Substitutions in an antibody Fv against a Se/S carrier protein-like target

The target is a Se/S carrier protein-like domain-containing protein from Eubacteriales.

Target sequence, possibly a single domain: MNFFVINAKSMTQAEKARLYLARSGIKSVVMRTTGRSGCTFSLKIFGEKGTVCPLLSRVGISCDIPR

Starting Fv, with VH and VL each numbered sequentially: VH: QVQLVQSGAEVKKPGASVKVSCKASGYTFTNNDINWVRQATGQGLEWMGGMEPEQGLTGYAQKFQGRVTMTTNTAISTAYMELSSLRSEDTAVYYCVRAVVFLRGGTLIDYFDPWGQGTLVTVSS VL: QSVLTQPPSASGTPGQRVTISCSGSSSNIGRYTVSWYQQLPGTAPKLLIYSNNKRPSGVPDRFSGSKSGTSASLAIGGLQSEDEADYYCAALDSSLNSEEVFGGGTRLTVL

This is the structural model for those sequences.
């Protein structure tokens, strides 16, 4: 199953995106990474970036892909 | 029977704001987004934005960014669209629509059903 | 200019088969499913076809949809006077930040 990852500004924003995607049948997992500058949050999304990102954009969630 | 019922026609002056309501029935209100689409007289359909009522998420078309606000009151299954700084070119019928979106077999299926009856907003001096 | 291109008008006589085209690009029809809407005079649009070729309950089987590459088509067989309406195609578009894009509409006249 293909996946991609996006950055999230907070755990709350990541969880809102996850629940929104779940309603449309799109699986995702919220990930938290603790680093030198504190916690960062991301969302691992199972699906094609080109398919899912416009759906997220429709509700104001940008696809900020980590490097 | 899934139904969207909108507030009545409005007449506004340039520079004013309008707020259109859209009451949903026949389904669980938080299961789908409400989107807004407008149609100027004799013109085509123009998507304005969408509102996801469970998480409070909104997304607006670039053309309306900064002038439109979409909200909901989930307790009464009602969505609202407010458009500010009205101009004569904002004269149109405004529709609320239920957006149905789901992934099946790797394909994203997306459509609007049903549509509200429409609300005519007339902006004139 | 609409993102999806439709002929502005079409016509036919009762009993004929009429097709309405909808031309898009790889960022919309080439990637996403097409829906079609019928707007009878003075009324709100109504869903006619979703997922390229599926009919919701209550839509007669003389309406059919298809998609090939970056284009879609609505076919109306056994044309009836009540089919006189405006018809719009729609799809998601990945290049516009957004979302739903519509065709400019086709006014169908039944002669």
């Amino acid at each position: 199953m293909n996946f991609f990852v996006i950055n999230a500004k907070s755990m709350t924003q990541a969880e809102k995106a996850r629940l929104y995607l779940a309603r449309s049948g799109i699986k995702s997992v919220v990930m938290r990474t603790t680093g030198r500058s504190g916690c960062t949050f991301s969302l691992k999304i199972f699906g094609e970036k080109g398919t899912v990102c416009p759906l997220l954009s429709r509700v104001g969630i940008s696809c900020d892909i980590p490097r | 029977q899934v139904q969207l019922v909108q507030s009545g026609a409005e007449v506004k002056k340039p520079g004013a704001s309008v707020k259109v309501s859209c009451k949903a029935s026949g389904y669980t209100f938080t299961n789908n987004d409400i989107n807004w689409v407008r149609q100027a007289t004799g013109q085509g359909l123009e998507w304005m934005g969408g509102m996801e009522p469970e998480q409070g998420l909104t997304g607006y078309a670039q053309k309306f960014q900064g002038r439109v606000t979409m909200t909901t009151n989930t307790a009464i299954s009602t969505a609202y669209m407010e458009l500010s700084s009205l101009r004569s070119e904002d004269t149109a019928v405004y529709y609320c629509v239920r957006a149905v979106v789901f992934l099946r077999g790797g394909t994203l299926i997306d459509y609007f059903d049903p549509w509200g009856q429409g609300t005519l907003v007339t902006v004139s001096s | 200019q609409s993102v999806l291109t439709q002929p502005p008008s079409a016509s036919g006589t009762p009993g004929q088969r009429v097709t309405i085209s909808c031309s898009g690009s790889s960022s919309n029809i080439g990637r996403y499913t097409v829906s079609w809407y019928q707007q009878l005079p003075g009324t709100a649009p109504k869903l006619l076809i979703y997922s390229n070729n599926k009919r919701p309950s209550g839509v007669p089987d003389r309406f059919s949809g298809s998609k090939s590459g970056t284009s879609a088509s609505l076919a109306i067989g056994g044309l009836q006077s009540e089919d006189e309406a405006d018809y719009y195609c729609a799809a998601l578009d990945s290049s516009l930040n957004s979302e739903e894009v519509f065709g400019g509409g086709t006014r169908l006249t039944v002669l």

Nothing here is measured in an experiment: all structures and binding effects are computational predictions.

The first variant, VH p.Leu103Ile, is predicted to boost binding greatly. In CDR-H3, leucine rests against target Ile26 and shares a backbone hydrogen bond with target Ser24. Isoleucine loses that bond but reaches both Ile26 and Thr51 of the target, while the VH Gly106 backbone gains a bond to that threonine. The β-branched shape may seat the loop better, although VH Asp33 and Leu108 lose contacts. This variant becomes the incumbent.

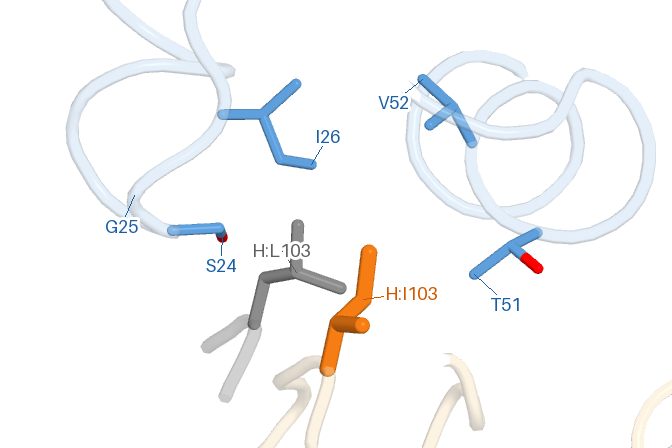
VH p.Leu103Ile near target Ser24, Ile26 and Thr51, with the old side chain gray, the new one orange and target residues blue. Each close-up shows one of several predicted models, with close polar atoms joined by dashes; a bond that most other predictions lack is treated as absent in the text.

With VH p.Asp33Thr/p.Gly59Ser/p.Asp110Ala, predicted binding is sharply reduced. In the incumbent, VH Asp33 and Asp110 form salt bridges with target Arg23 and Arg58, respectively, and VH Gly59 grazes target residues 58–60. Removing both carboxylates is a plausible cause, but the variant has no reliable modelled pose to confirm it.

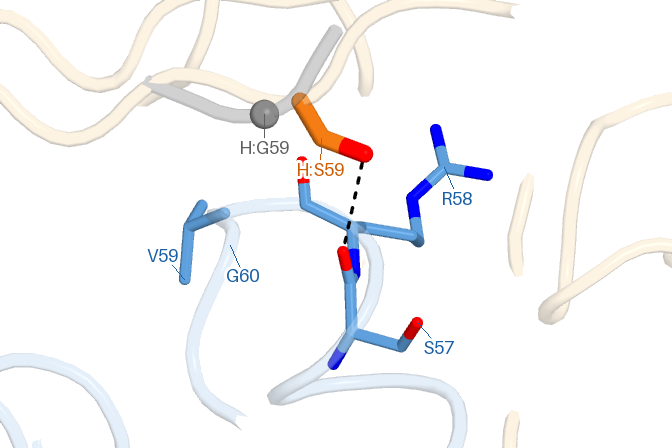
VH p.Gly59Ser beside target Arg58, Val59 and Gly60.

VH p.Leu57Tyr/p.Gly59Asp/p.Ile103Thr/p.Phe112Leu is predicted to be very harmful. VH Leu57, in CDR-H2, normally nestles among target Lys16, Tyr20, Val59 and Ile61, whereas VH Gly59 and Phe112 make only marginal contact. Adding polarity at VH 57 and 103 could disturb nonpolar packing, though the new complex is too uncertain to interpret.

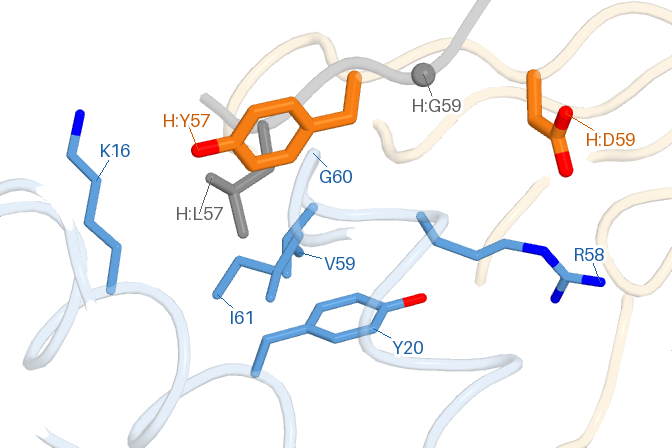
VH p.Leu57Tyr/p.Gly59Asp with target Lys16, Tyr20 and residues 58–61.

For VH p.Gly106Tyr/p.Leu108Phe with VL p.Leu92Phe/p.Ser98Leu, the predicted effect is strongly negative. The larger side chains do find partners: VH Tyr106 meets target Glu48, VH Phe108 adds target Leu55, and VL Leu98 reaches target Ser57 and Ile65 in place of Pro54. VL Phe92, however, trades target Arg58 for Pro54. Lost packing around that arginine, or crowding of the CDR3 loops, may outweigh the gains.

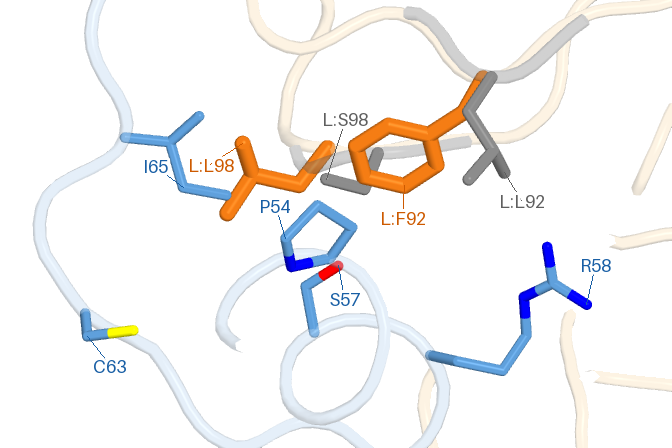
VL p.Leu92Phe/p.Ser98Leu near target Pro54, Ser57, Arg58 and Ile65.

Combining VH p.Leu57Arg/p.Asp110Glu with VL p.Asn97Asp is predicted to diminish binding severely. No dependable pose emerges, so only the old contacts offer clues. Arginine would bring positive charge into a largely nonpolar patch beside target Lys16, and glutamate would lengthen the side chain paired with target Arg58. VL Asn97 only brushes target Ser57.

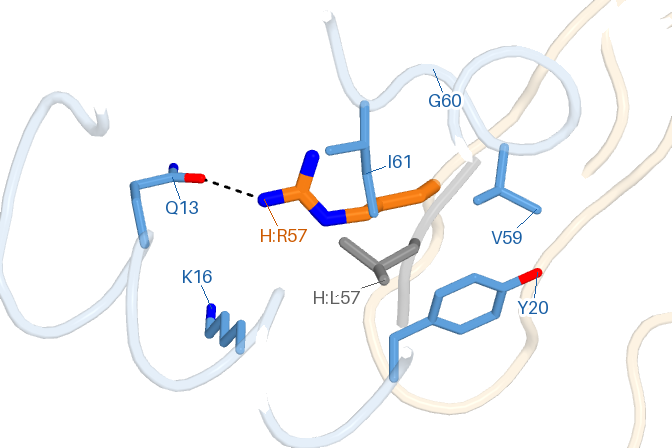
VH p.Leu57Arg among target Lys16, Tyr20, Val59 and Ile61.

VH p.Thr58Ile/p.Asp110Asn with VL p.Glu99Ser is predicted to be helpful. VH Ile58 keeps the backbone hydrogen bond to target Gly60 and adds one to target Val59. VH Asn110 replaces the salt bridge to target Arg58 with a hydrogen bond, suggesting that a neutral polar partner suffices. Neither residue at VL 99 makes steady contact. Elsewhere, bonds to target Tyr20 and Ser24 return, while that from VH Gly106 to target Thr51 goes. No substitution can be credited alone, and all three pass into the new incumbent.

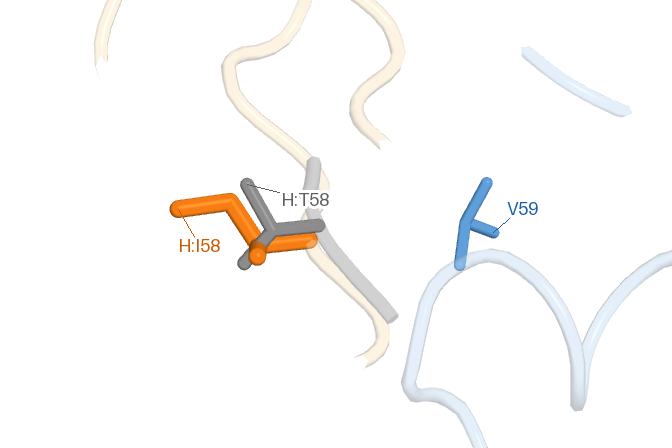
VH p.Thr58Ile beside target Val59.

Predicted binding is greatly reduced by VH p.Gln55Glu/p.Ile103Gln with VL p.Thr33Ser. VH Glu55 preserves the contacts with target Lys16 and Leu19, and VL 33 remains without a steady partner. VH Gln103 holds target Ser24 and Ile26 but gives up isoleucine's packing against target Thr51, Val52 and Leu55. Target Arg58 also loses VH Asn35 and VL Leu92. These losses may matter more than the contacts CDR-L1 gains at target Gly50.

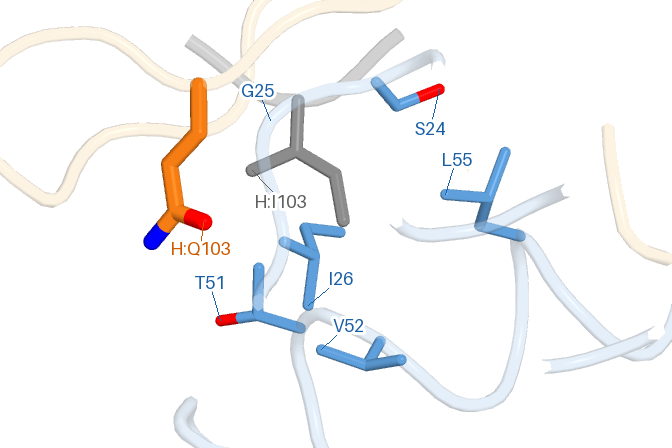
VH p.Ile103Gln with target Ser24, Ile26, Thr51, Val52 and Leu55.

VH p.Gly50Glu with VL p.Asn97Asp/p.Ser98Asp has a strongly negative predicted effect. In the incumbent, VH Gly50 lies at the edge of target Arg58, the VL Asn97 backbone bonds to target Ser57, and VL Ser98 leans on target Pro54. The variant cannot be placed with confidence. Even near an arginine, added carboxylates may be costly to bury and may repel one another.

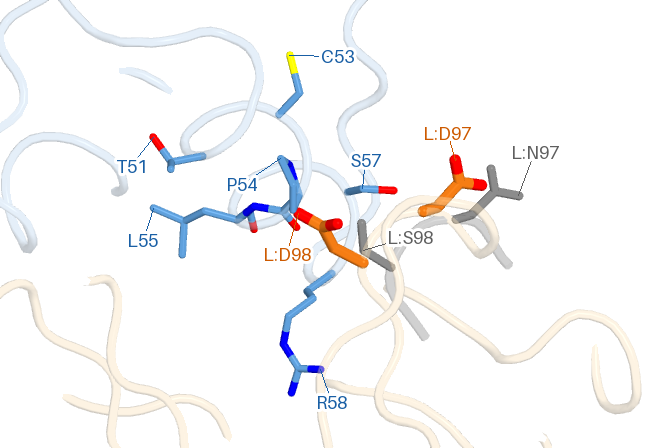
VL p.Asn97Asp/p.Ser98Asp, overlaid on the incumbent's pose, near target Pro54, Ser57 and Arg58.

Next, VH p.Leu57Tyr with VL p.Tyr32Phe/p.Ser98Ala is predicted to diminish binding greatly. VH Tyr57 retains leucine's partners and adds a hydrogen bond to the target Ala17 backbone. VL Phe32 and Ala98 both still touch target Pro54 despite losing their hydroxyls. VH Asp33 no longer lies against target Tyr20, but the contacts do not explain so large a drop.

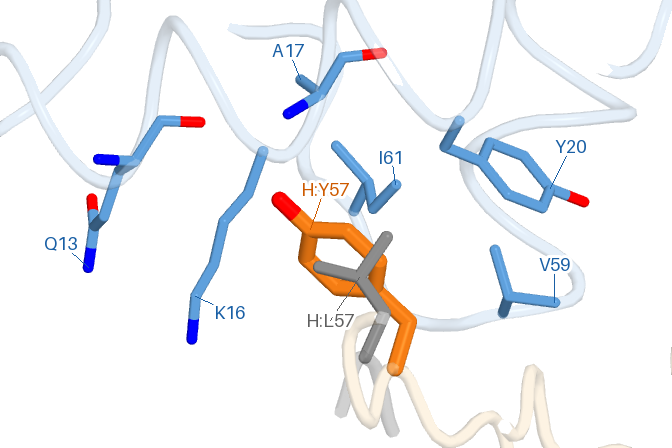
VH p.Leu57Tyr with target Lys16, Ala17, Tyr20, Val59 and Ile61.

VH p.Thr30Ile/p.Gly50Trp/p.Asn110Thr with VL p.Tyr32Asp is predicted to be highly harmful. It replaces VH Asn110, which bonds to target Arg58, and the VL Tyr32 ring that covers target Pro54; VH Thr30 only skims target Arg23. Tryptophan may be too bulky for the glycine site beside target Arg58, though there is no trustworthy pose to check.

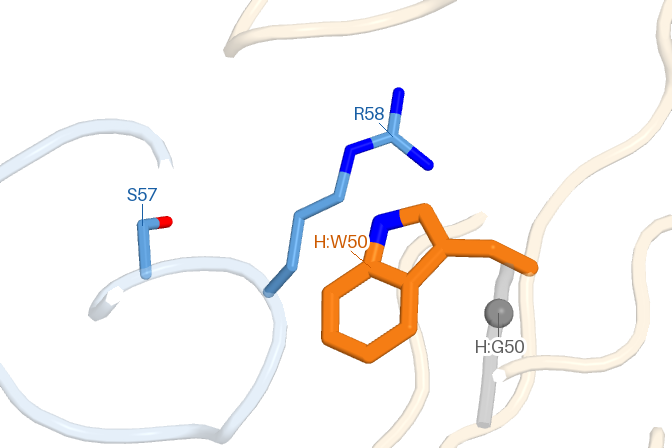
VH p.Gly50Trp beside target Ser57 and Arg58.

With VH p.Ile103Gln and VL p.Tyr32Gln/p.Thr33Ser/p.Ser98Thr, predicted binding is improved. VL Gln32 exchanges tyrosine's contact with target Pro54 for hydrogen bonds to the backbone of target Gly50 and Thr51, a role suited to a flexible amide. VL Arg31 engages the same stretch. VH Gln103 again keeps only target Ser24 and Ile26, VL Thr98 leaves target Pro54, and VL Ser33 has no steady partner. All four substitutions enter the incumbent. VH Gln103 and VL Ser33 fare badly in the earlier variant containing VH Glu55, so either that glutamate is costly or the changes at VL 32 and 98 compensate.

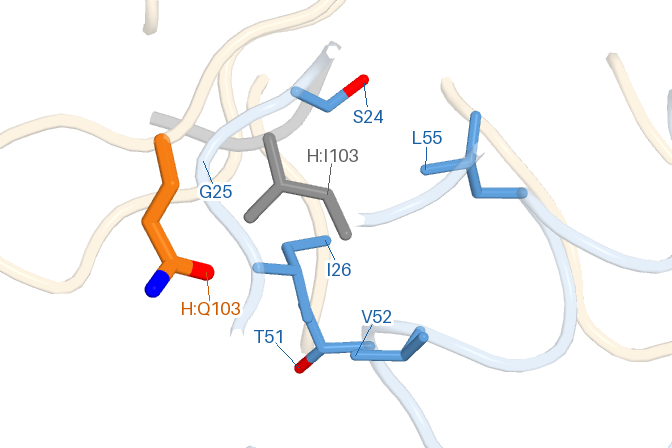
VH p.Ile103Gln near target residues 24–26, Thr51, Val52 and Leu55.

The predicted effect of VH p.Ile58Thr/p.Ala99Ser/p.Val101Leu/p.Phe102Tyr is strongly negative. VH Thr58 still bonds to the target backbone, VH Leu101 adds target Ser24 to valine's contact with target Leu55, and VH 99 and 102 stay peripheral. The cost may lie elsewhere: VH Leu57 loses target Ile61, and VL Arg31 and Ser99 lose hydrogen bonds to target Thr51 and Ser57, respectively.

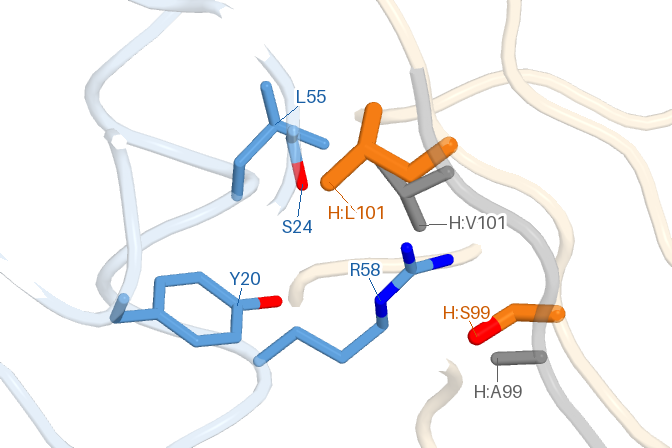
VH p.Ala99Ser/p.Val101Leu with target Tyr20, Ser24, Leu55 and Arg58.

VH p.Asn32His/p.Val101Leu with VL p.Ser99Arg is predicted to diminish binding. VH 32 hardly reaches target Arg23 either way, and VH Leu101 gains target Tyr20 and Ser24. In the incumbent, however, VL Ser99 bonds to target Ser57 and the target Arg58 backbone, whereas arginine makes no lasting contact. A small hydroxyl side chain probably fits there better than a long, positive one.

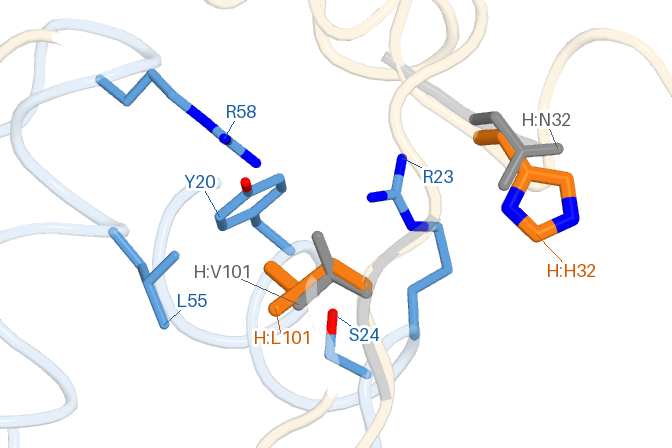
VH p.Asn32His/p.Val101Leu near target Tyr20, Arg23, Ser24 and Leu55.

Under VH p.Leu57Thr/p.Ile58Leu/p.Phe112His, predicted binding is severely reduced. VH Thr57 loses the whole patch that leucine covers, perhaps because it is too short and polar. VH Leu58 drops the backbone bond to target Val59, and VH His112 loses a faint contact with target Arg58. That arginine leaves VH Trp47 and Asn110 for VH Asp33, suggesting a rearranged interface.

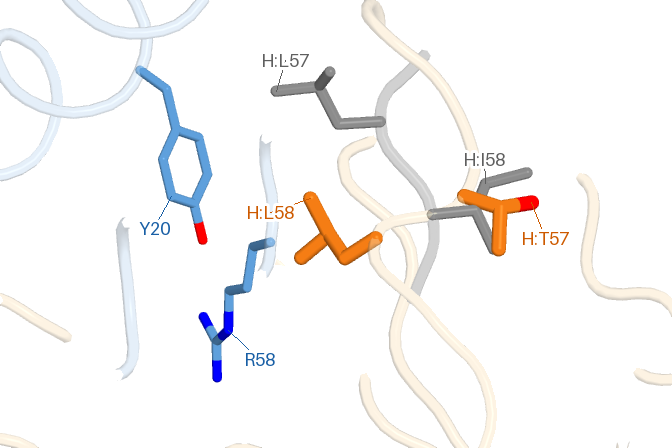
VH p.Leu57Thr/p.Ile58Leu near target Tyr20 and Arg58, with the incumbent overlaid on the variant's pose.

For VH p.Leu57Tyr with VL p.Asp93Asn/p.Ser94Leu, predicted binding is essentially unchanged. VH Tyr57 bonds to the target Ala17 backbone but loses target Tyr20. VL Leu94 makes fuller contact with target Pro54, VL 93 remains marginal, and VL Ser99 loses its bond to target Ser57. Gains and losses seem to cancel, so tyrosine at VH 57 can be tolerated in some combinations. The incumbent stays.

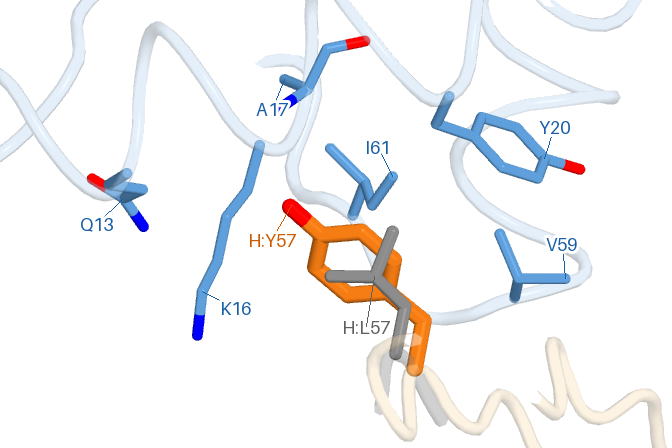
VH p.Leu57Tyr beside target Lys16, Ala17, Tyr20, Val59 and Ile61.

VH p.Glu52Asp/p.Leu57Ser/p.Gln103Trp is predicted to be very harmful. VH Glu52 lies against target Tyr20 and forms a salt bridge with target Arg23, which the shorter aspartate may struggle to reach. Serine would remove most of the nonpolar surface at VH 57, and tryptophan could crowd target Ser24 and Ile26. With the pose unresolved, these remain conjectures.

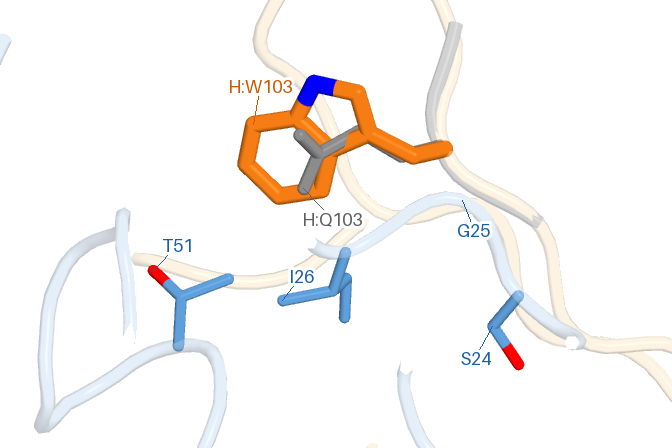
VH p.Gln103Trp, overlaid on the incumbent's pose, near target Ser24, Ile26 and Thr51.

The best design overall is the eleventh variant, which differs from the start by VH p.Thr58Ile/p.Leu103Gln/p.Asp110Asn and VL p.Tyr32Gln/p.Thr33Ser/p.Ser98Thr/p.Glu99Ser. Its predicted binding is greatly improved over the start, and its interface is modelled with confidence.

Final sequence: VH: QVQLVQSGAEVKKPGASVKVSCKASGYTFTNNDINWVRQATGQGLEWMGGMEPEQGLIGYAQKFQGRVTMTTNTAISTAYMELSSLRSEDTAVYYCVRAVVFQRGGTLINYFDPWGQGTLVTVSS VL: QSVLTQPPSASGTPGQRVTISCSGSSSNIGRQSVSWYQQLPGTAPKLLIYSNNKRPSGVPDRFSGSKSGTSASLAIGGLQSEDEADYYCAALDSSLNTSEVFGGGTRLTVL

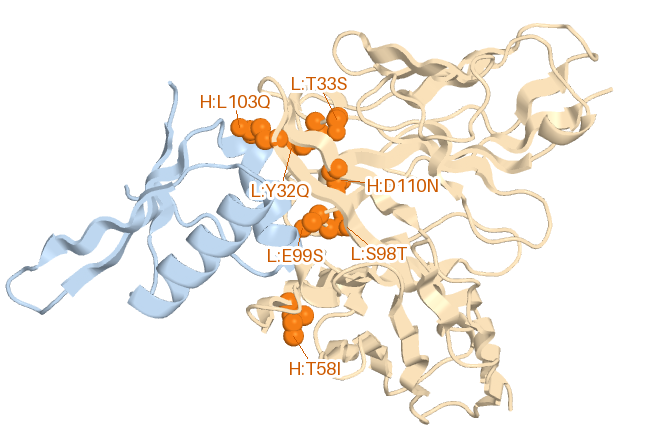
The whole final complex, with the target pale blue, the binder pale orange and side chains that differ from the start as orange spheres.

The predictions favor a binder that engages both Arg23 and Arg58 of the target. Target Arg23 takes the acidic VH Asp33 and Glu52, which also contact target Tyr20. Target Arg58 takes a mixed surround: a charge from VL Glu100, neutral hydrogen bonds from VH Asn110 and VL Ser99, and nonpolar packing from VH Trp47 and VL Leu92.

They also favor leucine at VH 57 against target Lys16, Tyr20, Val59 and Ile61, backbone pairing at VH 58, and valine at VH 101 against target Leu55. At VH 103, isoleucine over leucine is the only gain isolated to one substitution. Glutamine serves there in the combination that includes VL Gln32, whose amide meets the backbone of target Gly50 and Thr51.

The predictions disfavor removing or shortening the acids facing target Arg23, replacing the glycines at VH 50 and 59, placing small polar or positive residues at VH 57, adding acids at VL 97 and 98, and loading the CDR3 loops with aromatic bulk. Each caution comes from combined substitutions, so the blame on any single position remains tentative.